# Editing an antibody Fv against a DUF6894 domain-containing protein

The surface this antibody covers combines a long loop, one face of a helix and the stretch just beyond that helix, mixing exposed hydrophobic side chains with acids and lysines. It belongs to a DUF6894 domain-containing protein from Nitrobacteraceae.

Target: MPRYYFHILNGKMLIDDVGVEVADTEAAKLEAVKYAGNVLTSEHPTDMWKGIPWELKVTDGPSPKEGRTLLTLTLTAEINPT

Starting Fv: VH: QVQLQESGAEVMKPGASVKISCKATGYTIDYSTMEWVKQRPGHGLEWIGEIVPYFGSTYYNEKFKGKATFTADTSSNTAYMQLSSLTSEDSAVYYCARTLFGDAYWGQGTTLTVSS VL: DIELTQSPATLSVTPGDSVSLSCRASQSVDIILHWYQQKSHESPRLLIKYADDLASGIPSRFSGSGSGTDFTLSINSVETEDFGMYFCQQSFGFTSTFGGGTKLEIK

Predicted structure:
């Protein structure tokens, strides 16, 4: 089974150098959504309301520079004018 | 209420190893980063590194590679730092902390004294 | 690594004075800079998050400003409980670092 690595980039770079074995890219998408949802609800990042994007990148190597990026989830937030 | 409770003060001899614990209450550590910080007079606060318990992934300050090792036990909601090959330079207060996104929480600190 | 330089090292003031503490980063940290107060034998206490967000429970006499490399913590009308150490922290990129601190002491 391929091993994919799940990094969070939000100004801070949280590198996953361990990874998870999953069946294929579709399984990696499901894992990415699950991990993103759990991190966002646990951490409650407030900087994304100040214009800093929250990204989760899935790579095939233990670092974003050492592997190819296969998937990217990006969350942005803004407070609209009244 | 979120709290981080560290293990008690340690007095160790040079060359020994020590393991400091950090038990979280008020949240589950799985999906949050746990950080470790060293403080001694004249050196301020030094970031040792971090662990993401869900993957067990770690990142160490280069200065502490080979010195510090992080682990976590999600079933007991506890993070650990082991310091190896202790010297007098390792005498300090050690904090666990959750300071990245959102709120910041710090343990009470663990005083380590290494003396011959 | 991104170095944080705090100035001045010591600031001696009388209660009621207004003061500003400086933190300068060796390269841009965007807004990912935080301010802490630390009293003797205590853990750091968060004052300001992301350059200018006042932390919960912190008095409004504290405020933060800056982005990129130059950051300021301001205390309007210092009170006796404000004396102690003040640190900045950055968490941009792979590592986190702390400034050397500013000691705020009674004149």
């Amino acid at each position: 089974m391929p091993r994919y690595y799940f990094h969070i980039l939000n100004g801070k770079m949280l590198i996953d150098d361990v990874g998870v074995e999953v069946a294929d890219t579709e399984a990696a998408k499901l894992e990415a959504v699950k991990y993103a949802g759990n991190v966002l609800t646990s951490e409650h990042p407030t900087d994304m309301w100040k214009g800093i994007p929250w990204e989760l990148k899935v790579t095939d190597g233990p670092s974003p520079k050492e592997g190819r990026t296969l998937l990217t989830l990006t969350l942005t937030a803004e407070i609209n004018p009244t | 209420q979120v709290q981080l409770q560290e293990s008690g003060a340690e007095v160790m001899k040079p060359g020994a190893s020590v393991k400091i614990s950090c038990k979280a209450t008020g949240y589950t550590i799985d999906y949050s980063t746990m950080e470790w910080v060293k403080q001694r007079p004249g050196h301020g606060l030094e970031w040792i590194g971090e662990i993401v318990p869900y993957f067990g992934s770690t990142y160490y300050n280069e200065k502490f590679k080979g010195k510090a090792t992080f682990t976590a036990d999600t079933s007991s909601n506890t993070a650990y730092m082991q310091l190896s090959s202790l010297t007098s330079e390792d005498s300090a207060v050690y904090y666990c902390a959750r300071t990245l996104f959102g709120d910041a929480y710090w343990g009470q600190g663990t005083t380590l004294t290494v003396s011959s | 690594d991104i170095e944080l330089t705090q100035s001045p090292a010591t600031l001696s003031v009388t209660p009621g004075d207004s003061v500003s503490l400086s933190c300068r980063a060796s390269q841009s940290v965007d807004i990912i800079l935080h301010w802490y107060q630390q009293k003797s034998h205590e853990s750091p206490r968060l004052l300001i998050k992301y350059a200018d967000d006042l932390a919960s429970g912190i008095p409004s006499r504290f405020s933060g400003s800056g982005s990129g490399t130059d950051f300021t913590l301001s205390i309007n009308s210092v009170e006796t409980e404000d004396f102690g150490m003040y640190f900045c922290q950055q968490s941009f990129g792979f590592t986190s670092t702390f400034g050397g601190g500013t000691k705020l002491e009674i004149k």

Every structure here, and every gain or loss in binding, is computed rather than measured. Binder residues are labelled VH or VL and numbered sequentially along each chain, while unlabelled residues belong to the target. Each design is compared with the parent sequence, the best design so far, and its edits are kept only if it replaces that parent.

## VH p.Val52Pro and VL p.Ile31Arg

VH Val52 in CDR-H2 grazes Tyr35, and VL Ile31 in CDR-L1 packs against Lys50 and Ile52. When proline and arginine replace them, contact with the target should weaken. The arginine trades that packing for a hydrogen bond to the Lys50 backbone, and VH Phe55 loses Phe6, Asp16 and Tyr35. Proline may reshape CDR-H2 at a cost that new contacts nearby do not repay.

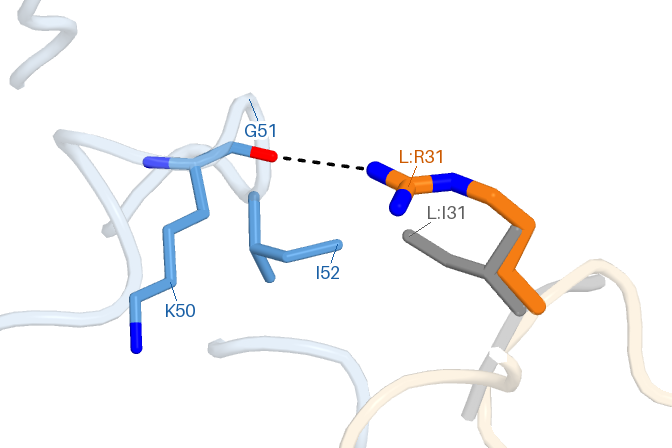
VL p.Ile31Arg beside Lys50 and Ile52, with the old binder laid onto the new pose, the old side chain gray, the new one orange and target residues blue. The close-ups each come from a single predicted structure, whose polar contacts are dashed; the text counts only contacts that most of the models share.

## VL p.Ile32Asn and VL p.Phe92Asp

VL Ile32 rests on Gly11 and Ile52, and VL Phe92 also covers Gly11. Carrying both polar replacements, the binder is predicted to bind worse than the parent sequence. Neither new residue makes more than glancing contact. Glycine leaves its backbone exposed, and hydrophobic side chains probably cover it better.

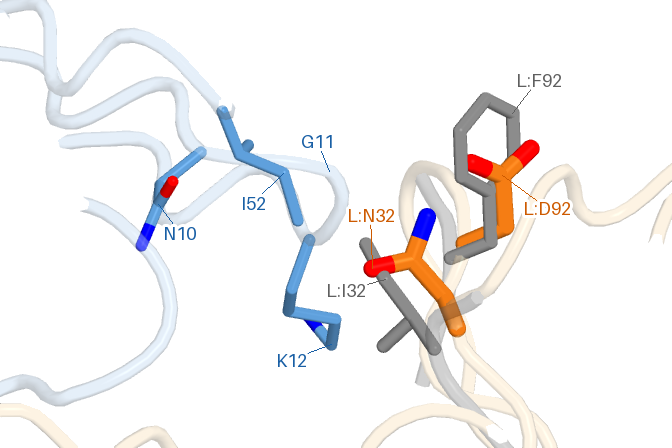
VL p.Ile32Asn and VL p.Phe92Asp near Gly11, Lys12 and Ile52.

## VH p.Gly56Ser and VL p.Asp52Ser

VH Gly56 lies at the edge of Val18, while VL Asp52 forms a salt bridge with Lys50. With serine at both positions, this design is expected to bind far more weakly than the parent sequence. No reliable complex emerges, so the cause is uncertain. Losing either the charge or glycine's backbone freedom could matter.

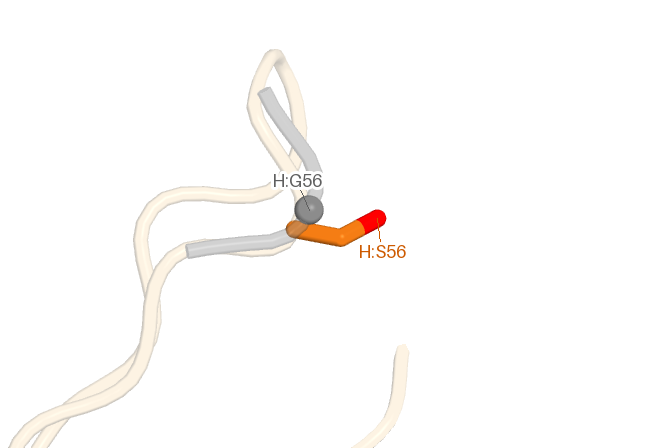
VH p.Gly56Ser, with no target residue close enough to draw.

## VH p.Thr33Phe and VH p.Phe101Leu

VH Thr33 makes a backbone hydrogen bond with Glu43, and VH Phe101 in CDR-H3 lies against Asn10, Leu14, Glu43 and Pro45. As far as predicted binding goes, these edits are strongly detrimental. The new phenylalanine reaches Leu14, but the leucine keeps only Asn10, and hydrogen bonds to Ser42 disappear. Leucine may be too small to span this site.

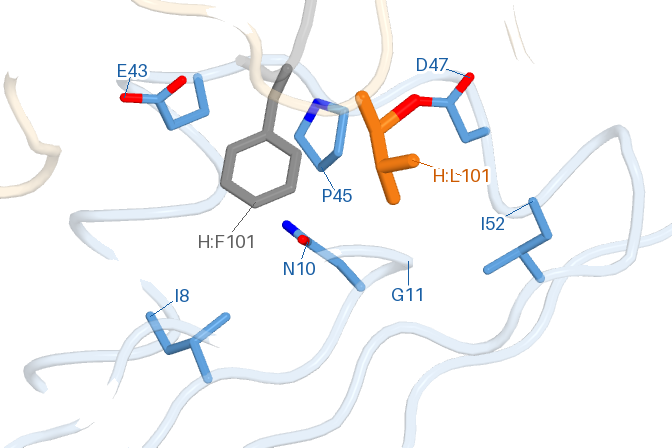
VH p.Phe101Leu among Asn10, Glu43 and Pro45.

## VH p.Phe101Tyr and VL p.Tyr50Ser

VH Phe101 again starts from its broad contact, and VL Tyr50 packs against Asp47 and Lys50. If the binder undergoes both edits, its complex is predicted to form more readily. This design becomes the parent sequence.

VH Tyr101 keeps a ring against Glu43 and Pro45, although VH Thr33 loses its bond to Glu43. VL Ser50 hydrogen-bonds to Asp47 and makes a backbone hydrogen bond with Lys50. A small hydroxyl side chain plausibly suits this charged spot, but the two contributions cannot be separated.

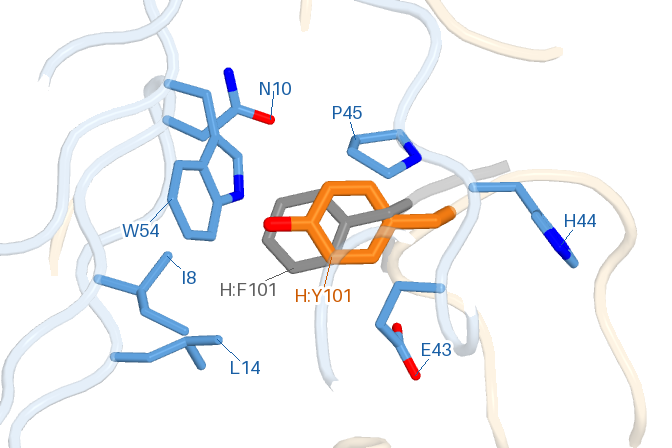
VH p.Phe101Tyr near Leu14, Glu43 and Pro45.

## VH p.Tyr31Ser and VL p.Gly93Asp

VH Tyr31 covers Tyr35, Asn38 and Val39 on the helix and hydrogen-bonds to Asn38. VL Gly93 in CDR-L3 pairs backbone to backbone with Gly11 and Met13. When these edits are applied, contact with the target should weaken sharply. The serine touches Asn38 and bonds to Ser42 but leaves Tyr35 and Val39. The aspartate holds no stable contact, and VL Phe94 loses its backbone bond with Lys12. Two anchors appear to loosen together.

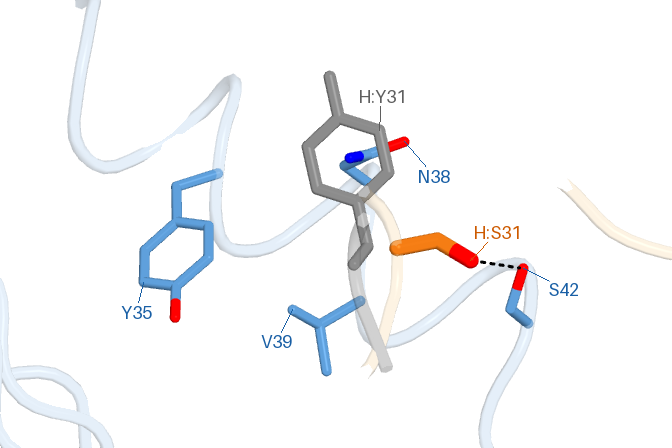
VH p.Tyr31Ser facing Tyr35, Asn38, Val39 and Ser42.

## VH p.Phe55Val and VH p.Leu100Ile

VH Phe55 nestles among Phe6, Asp16, Val20 and Tyr35, and VH Leu100 touches Lys12 and Leu14. Carrying valine and isoleucine, the binder is modelled to bind worse than the parent sequence. The valine misses Phe6 and Val20, and the isoleucine keeps only Lys12. Both remain hydrophobic, so reach and shape are the likely issues.

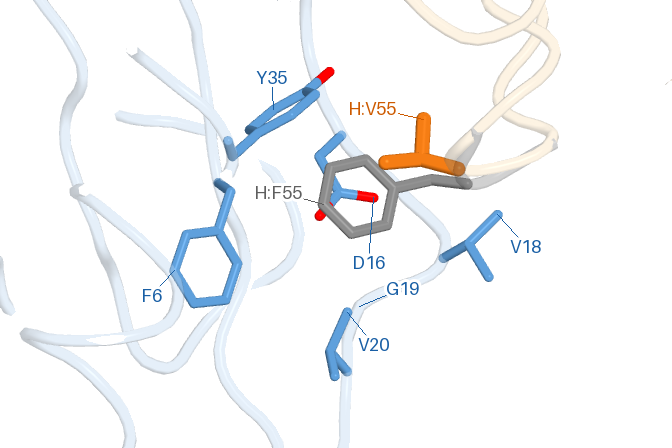
VH p.Phe55Val near Phe6, Asp16, Val20 and Tyr35.

## VH p.Ser32Gly and VH p.Leu100Ile

VH Ser32 hydrogen-bonds to Ser42 and Glu43, while VH Leu100 sits on Lys12 and Leu14. With glycine and isoleucine, this design is predicted to bind more strongly than the parent sequence, and replaces it.

The glycine gives up both hydrogen bonds, and the isoleucine again touches only Lys12. However, VH Tyr101 now packs on Leu14, and VH Arg98 shifts its hydrogen bond from the backbone of Ser42 to that of Glu43. The pair may let CDR-H3 settle better. Because isoleucine appears in both designs, the previous loss more likely reflects the removal of VH Phe55.

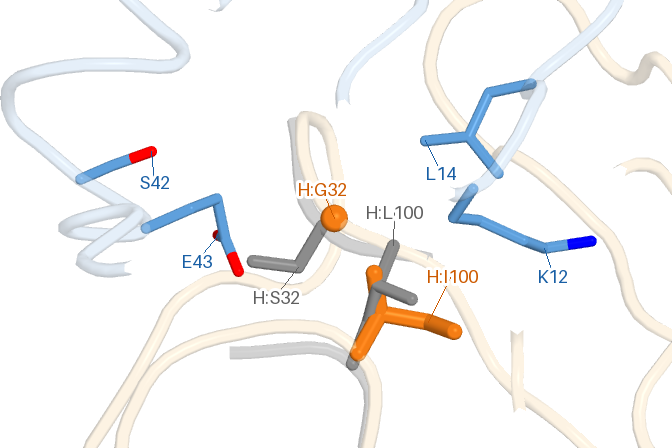
VH p.Leu100Ile and VH p.Ser32Gly near Lys12, Leu14, Ser42 and Glu43.

## VL p.Asp30Glu and VL p.Gly93Arg

VL Asp30 leans on Ile52, and VL Gly93 pairs with the Gly11 and Met13 backbone. For predicted binding, these edits are detrimental. The arginine preserves the pairing and adds contacts with Lys12 and Met13. Meanwhile, the glutamate slips away from Ile52, VH Ser57 leaves Asp16, and VL Asp53 approaches the like-charged Asp47. These shifts may outweigh the gains.

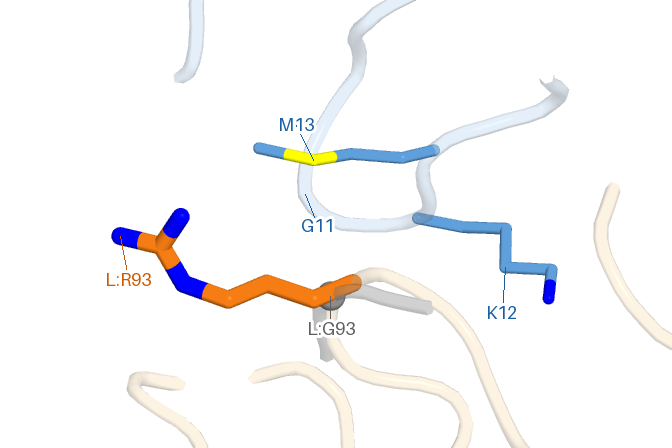
VL p.Gly93Arg alongside Gly11, Lys12 and Met13.

## VH p.Tyr54Val and VH p.Gly102Asp

VH Tyr54 hydrogen-bonds to Glu31 and packs against Tyr35, while VH Gly102 skirts Glu43 and His44. If the binder undergoes both edits, its complex is expected to form much less readily. Valine has neither the hydroxyl nor the reach of tyrosine. The aspartate only brushes Thr46, and CDR-H3 loses its bond to the Glu43 backbone and its packing on Lys12, suggesting a displaced loop.

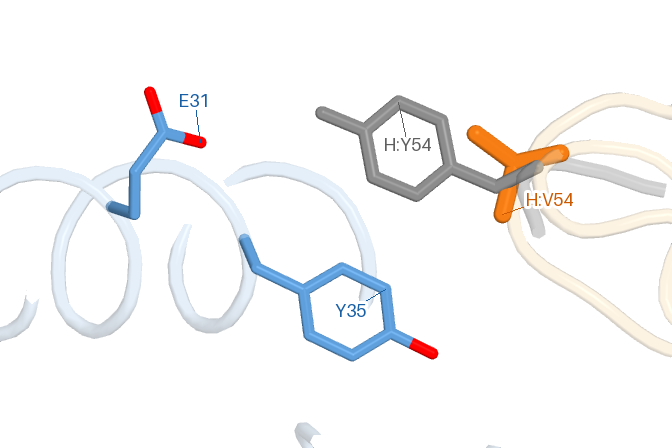
VH p.Tyr54Val opposite Glu31 and Tyr35.

## VH p.Val52Tyr and VL p.Phe94Tyr

VH Val52 grazes Tyr35, and VL Phe94 covers Met13 and Ile15 while making a backbone bond with Lys12. When both become tyrosine, contact with the target should weaken. VL Tyr94 keeps the same contacts, and VH Tyr52 gains Leu14 and Tyr35. Yet VH Thr33 loses Leu14, VH Tyr54 loses Glu31 and VH Phe55 loses Phe6. Like proline earlier, the ring at VH 52 seems to unsettle its neighbours.

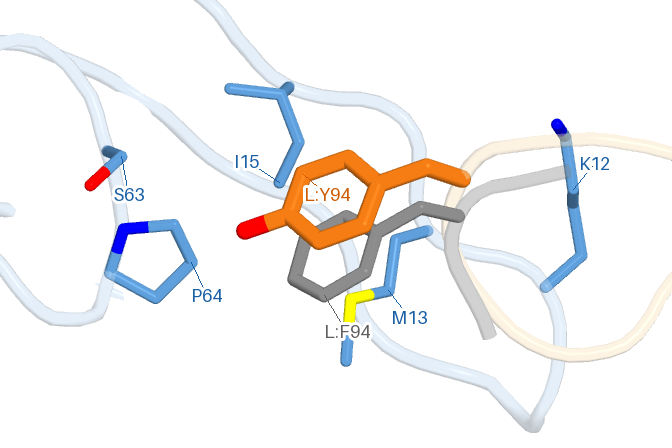
VL p.Phe94Tyr beside Lys12, Met13 and Ile15.

## VH p.Ser57Tyr and VH p.Ile100Gln

VH Ser57 sits against Asp16, and VH Ile100 against Lys12. Carrying tyrosine and glutamine, the binder is predicted to bind far worse than the parent sequence. Its placement is too uncertain to read contacts from. Crowding near Asp16 and lost hydrophobic packing are both possible causes.

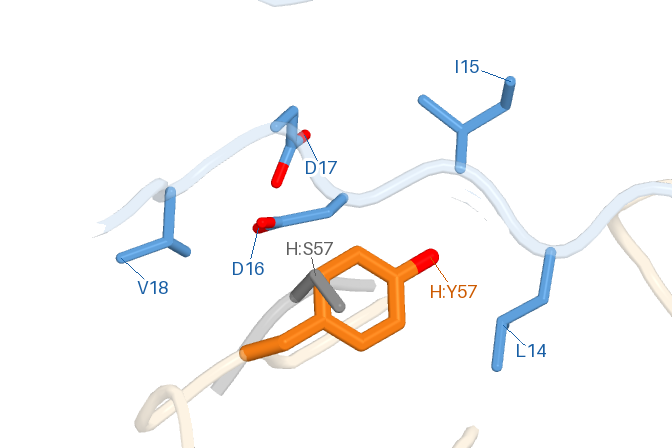
VH p.Ser57Tyr near Ile15, Asp16 and Asp17.

## VL p.Ser50Thr and VL p.Gly93Ala

VL Ser50 hydrogen-bonds with Asp47 and Lys50, and VL Gly93 with Gly11 and Met13. With a methyl group added to each, this design is expected to bind far more weakly than the parent sequence. The threonine keeps both bonds, but the alanine loses the backbone pairing, and VL Asp30 and VL Phe92 lose their packing. CDR-L3 is the likelier culprit, although size alone cannot explain this, since arginine preserves the pairing.

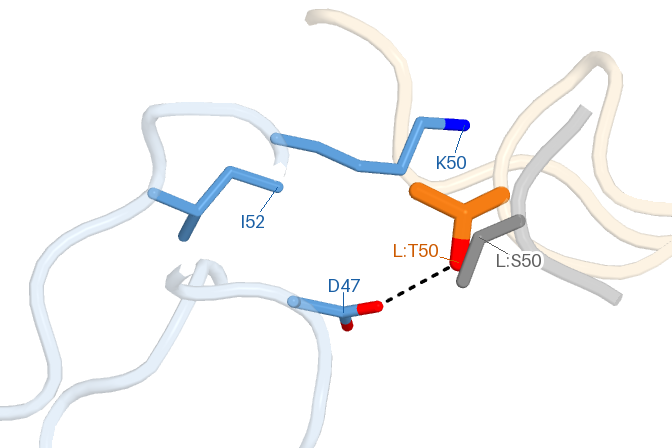
VL p.Ser50Thr near Asp47, Lys50 and Ile52.

## VH p.Tyr31Trp and VH p.Glu50Gln

VH Tyr31 covers the helix and bonds to Asn38, while VH Glu50 forms a salt bridge with Lys12. As far as modelled binding goes, these edits are detrimental. Tryptophan retains the packing without the hydrogen bond, and glutamine reduces the salt bridge to a neutral hydrogen bond. New CDR-H2 bonds to Lys34 and Asp16 apparently do not compensate.

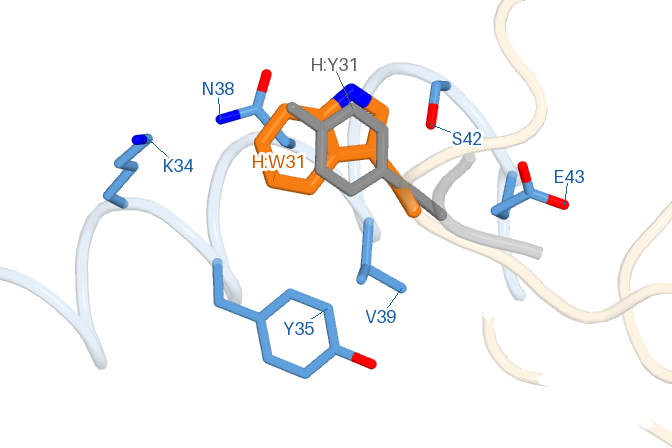
VH p.Tyr31Trp against Tyr35, Asn38 and Val39.

## VH p.Ser57Lys and VL p.Asp52Glu

VH Ser57 touches Asp16, and VL Asp52 pairs with Lys50. If the binder undergoes these edits, its complex is predicted to form much less readily. No dependable binding pose results, even though both new charges complement the nearby target residues. The longer side chains may fit poorly.

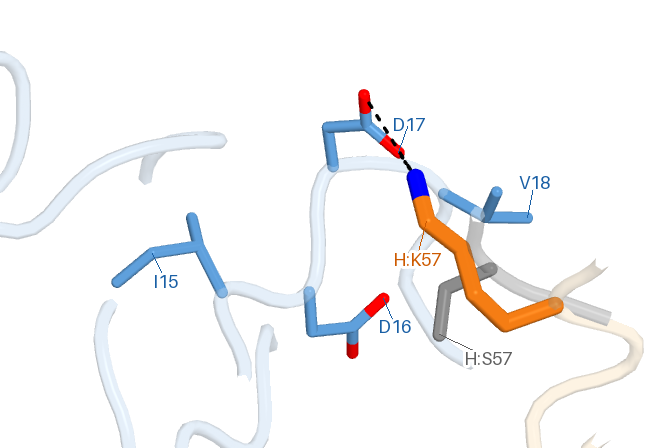
VH p.Ser57Lys near Asp16, Asp17 and Val18.

## VH p.Thr58Tyr and VH p.Gly102Gln

VH Thr58 only skims Asp17, as VH Gly102 does Glu43 and His44. When these edits are applied, contact with the target should weaken greatly. The tyrosine finds no lasting partner. Despite new contacts from Ser42 to His44, CDR-H3 loses the same two interactions as with aspartate at VH 102, suggesting that the loop depends on glycine there.

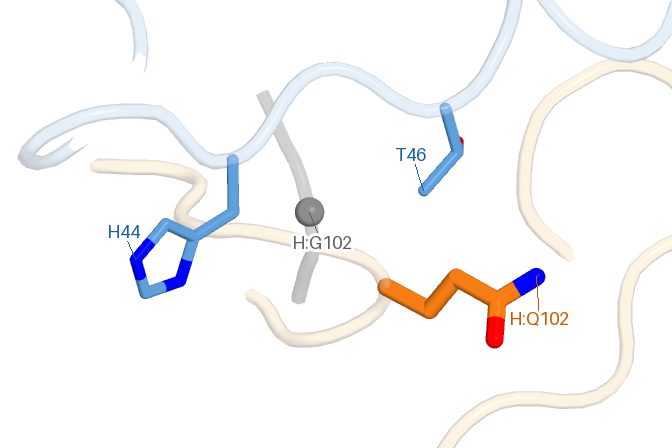
VH p.Gly102Gln near His44 and Thr46.

## VH p.Glu50Thr and VL p.Ser91Gln

VH Glu50 holds Lys12 by charge, while VL Ser91 lies loosely beside Gly11 and Lys12. Carrying both edits, the binder is modelled to bind far worse than the parent sequence. The threonine packs on Leu14, which VH Tyr101 vacates. The glutamine packs on Lys12 and bonds with its backbone, but this probably cannot replace the lost salt bridge.

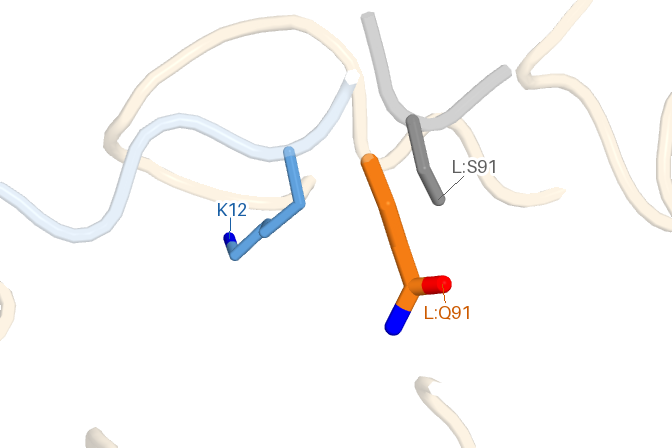
VL p.Ser91Gln beside Lys12.

## VH p.Ser57Gln and VL p.Ile31Ala

VH Ser57 rests on Asp16, and VL Ile31 on Lys50 and Ile52. With glutamine and alanine, this design is predicted to bind far more weakly than the parent sequence. The complex cannot be placed with confidence, as with both other enlargements of VH Ser57. Space there may be tight, though alanine also removes most of a packing side chain.

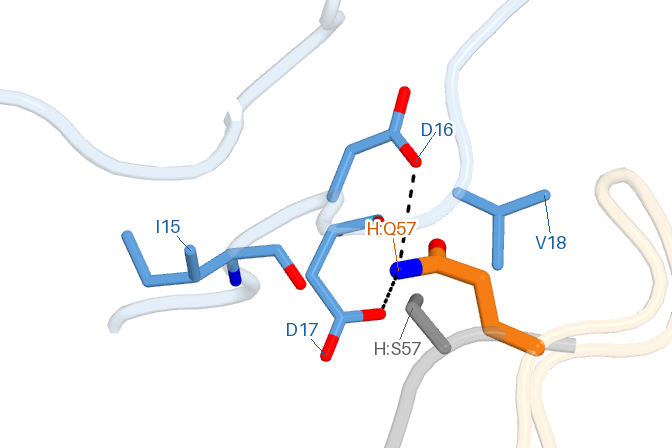
VH p.Ser57Gln near Ile15, Asp16 and Asp17.

## What this target wants from a binder

The best design carries VH p.Ser32Gly, VH p.Leu100Ile, VH p.Phe101Tyr and VL p.Tyr50Ser. It is predicted to bind far better than the starting Fv, with a confidently modelled interface.

Final Fv: VH: QVQLQESGAEVMKPGASVKISCKATGYTIDYGTMEWVKQRPGHGLEWIGEIVPYFGSTYYNEKFKGKATFTADTSSNTAYMQLSSLTSEDSAVYYCARTIYGDAYWGQGTTLTVSS VL: DIELTQSPATLSVTPGDSVSLSCRASQSVDIILHWYQQKSHESPRLLIKSADDLASGIPSRFSGSGSGTDFTLSINSVETEDFGMYFCQQSFGFTSTFGGGTKLEIK

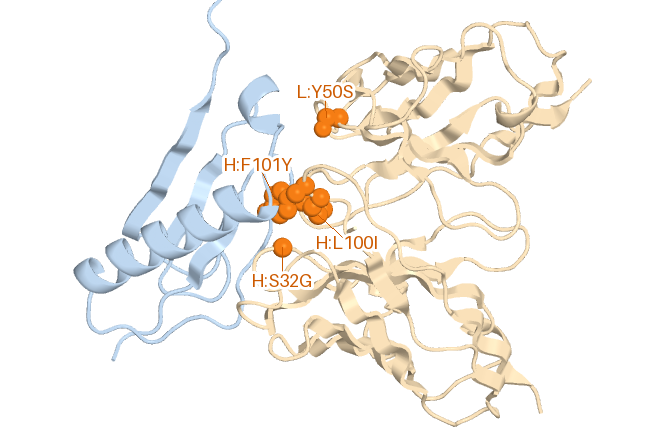
The final complex, with the target pale blue, the binder pale orange and side chains that differ from the start as orange spheres.

Because the edits come in pairs, preferences at single positions remain inferences. The predictions favor aromatic rings along the helix and its flanks: VH Tyr31 over Tyr35, Asn38 and Val39, VH Tyr54 reaching Glu31, VH Phe55 against Phe6 and Val20, and VH Tyr101 across Leu14, Glu43 and Pro45. They also favor complementary charges, with VH Glu50 at Lys12, VH Arg98 at Glu43, and VL Asp52 and VL Asp53 at Lys50.

Elsewhere, the favored design places hydrophobic side chains at VL 31, 32, 92 and 94 and VH 100, a small hydroxyl at VL 50 for Asp47, and glycine at VH 32. VL Gly93 pairs its backbone with Gly11 and Met13.

The predictions argue against enlarging VH Ser57, replacing VH Gly56, VH Gly102 or VL Gly93, shrinking the rings that meet the helix, or removing the acids that pair with lysines. They also disfavor a new contact gained by displacing established ones, as seen around VH Val52.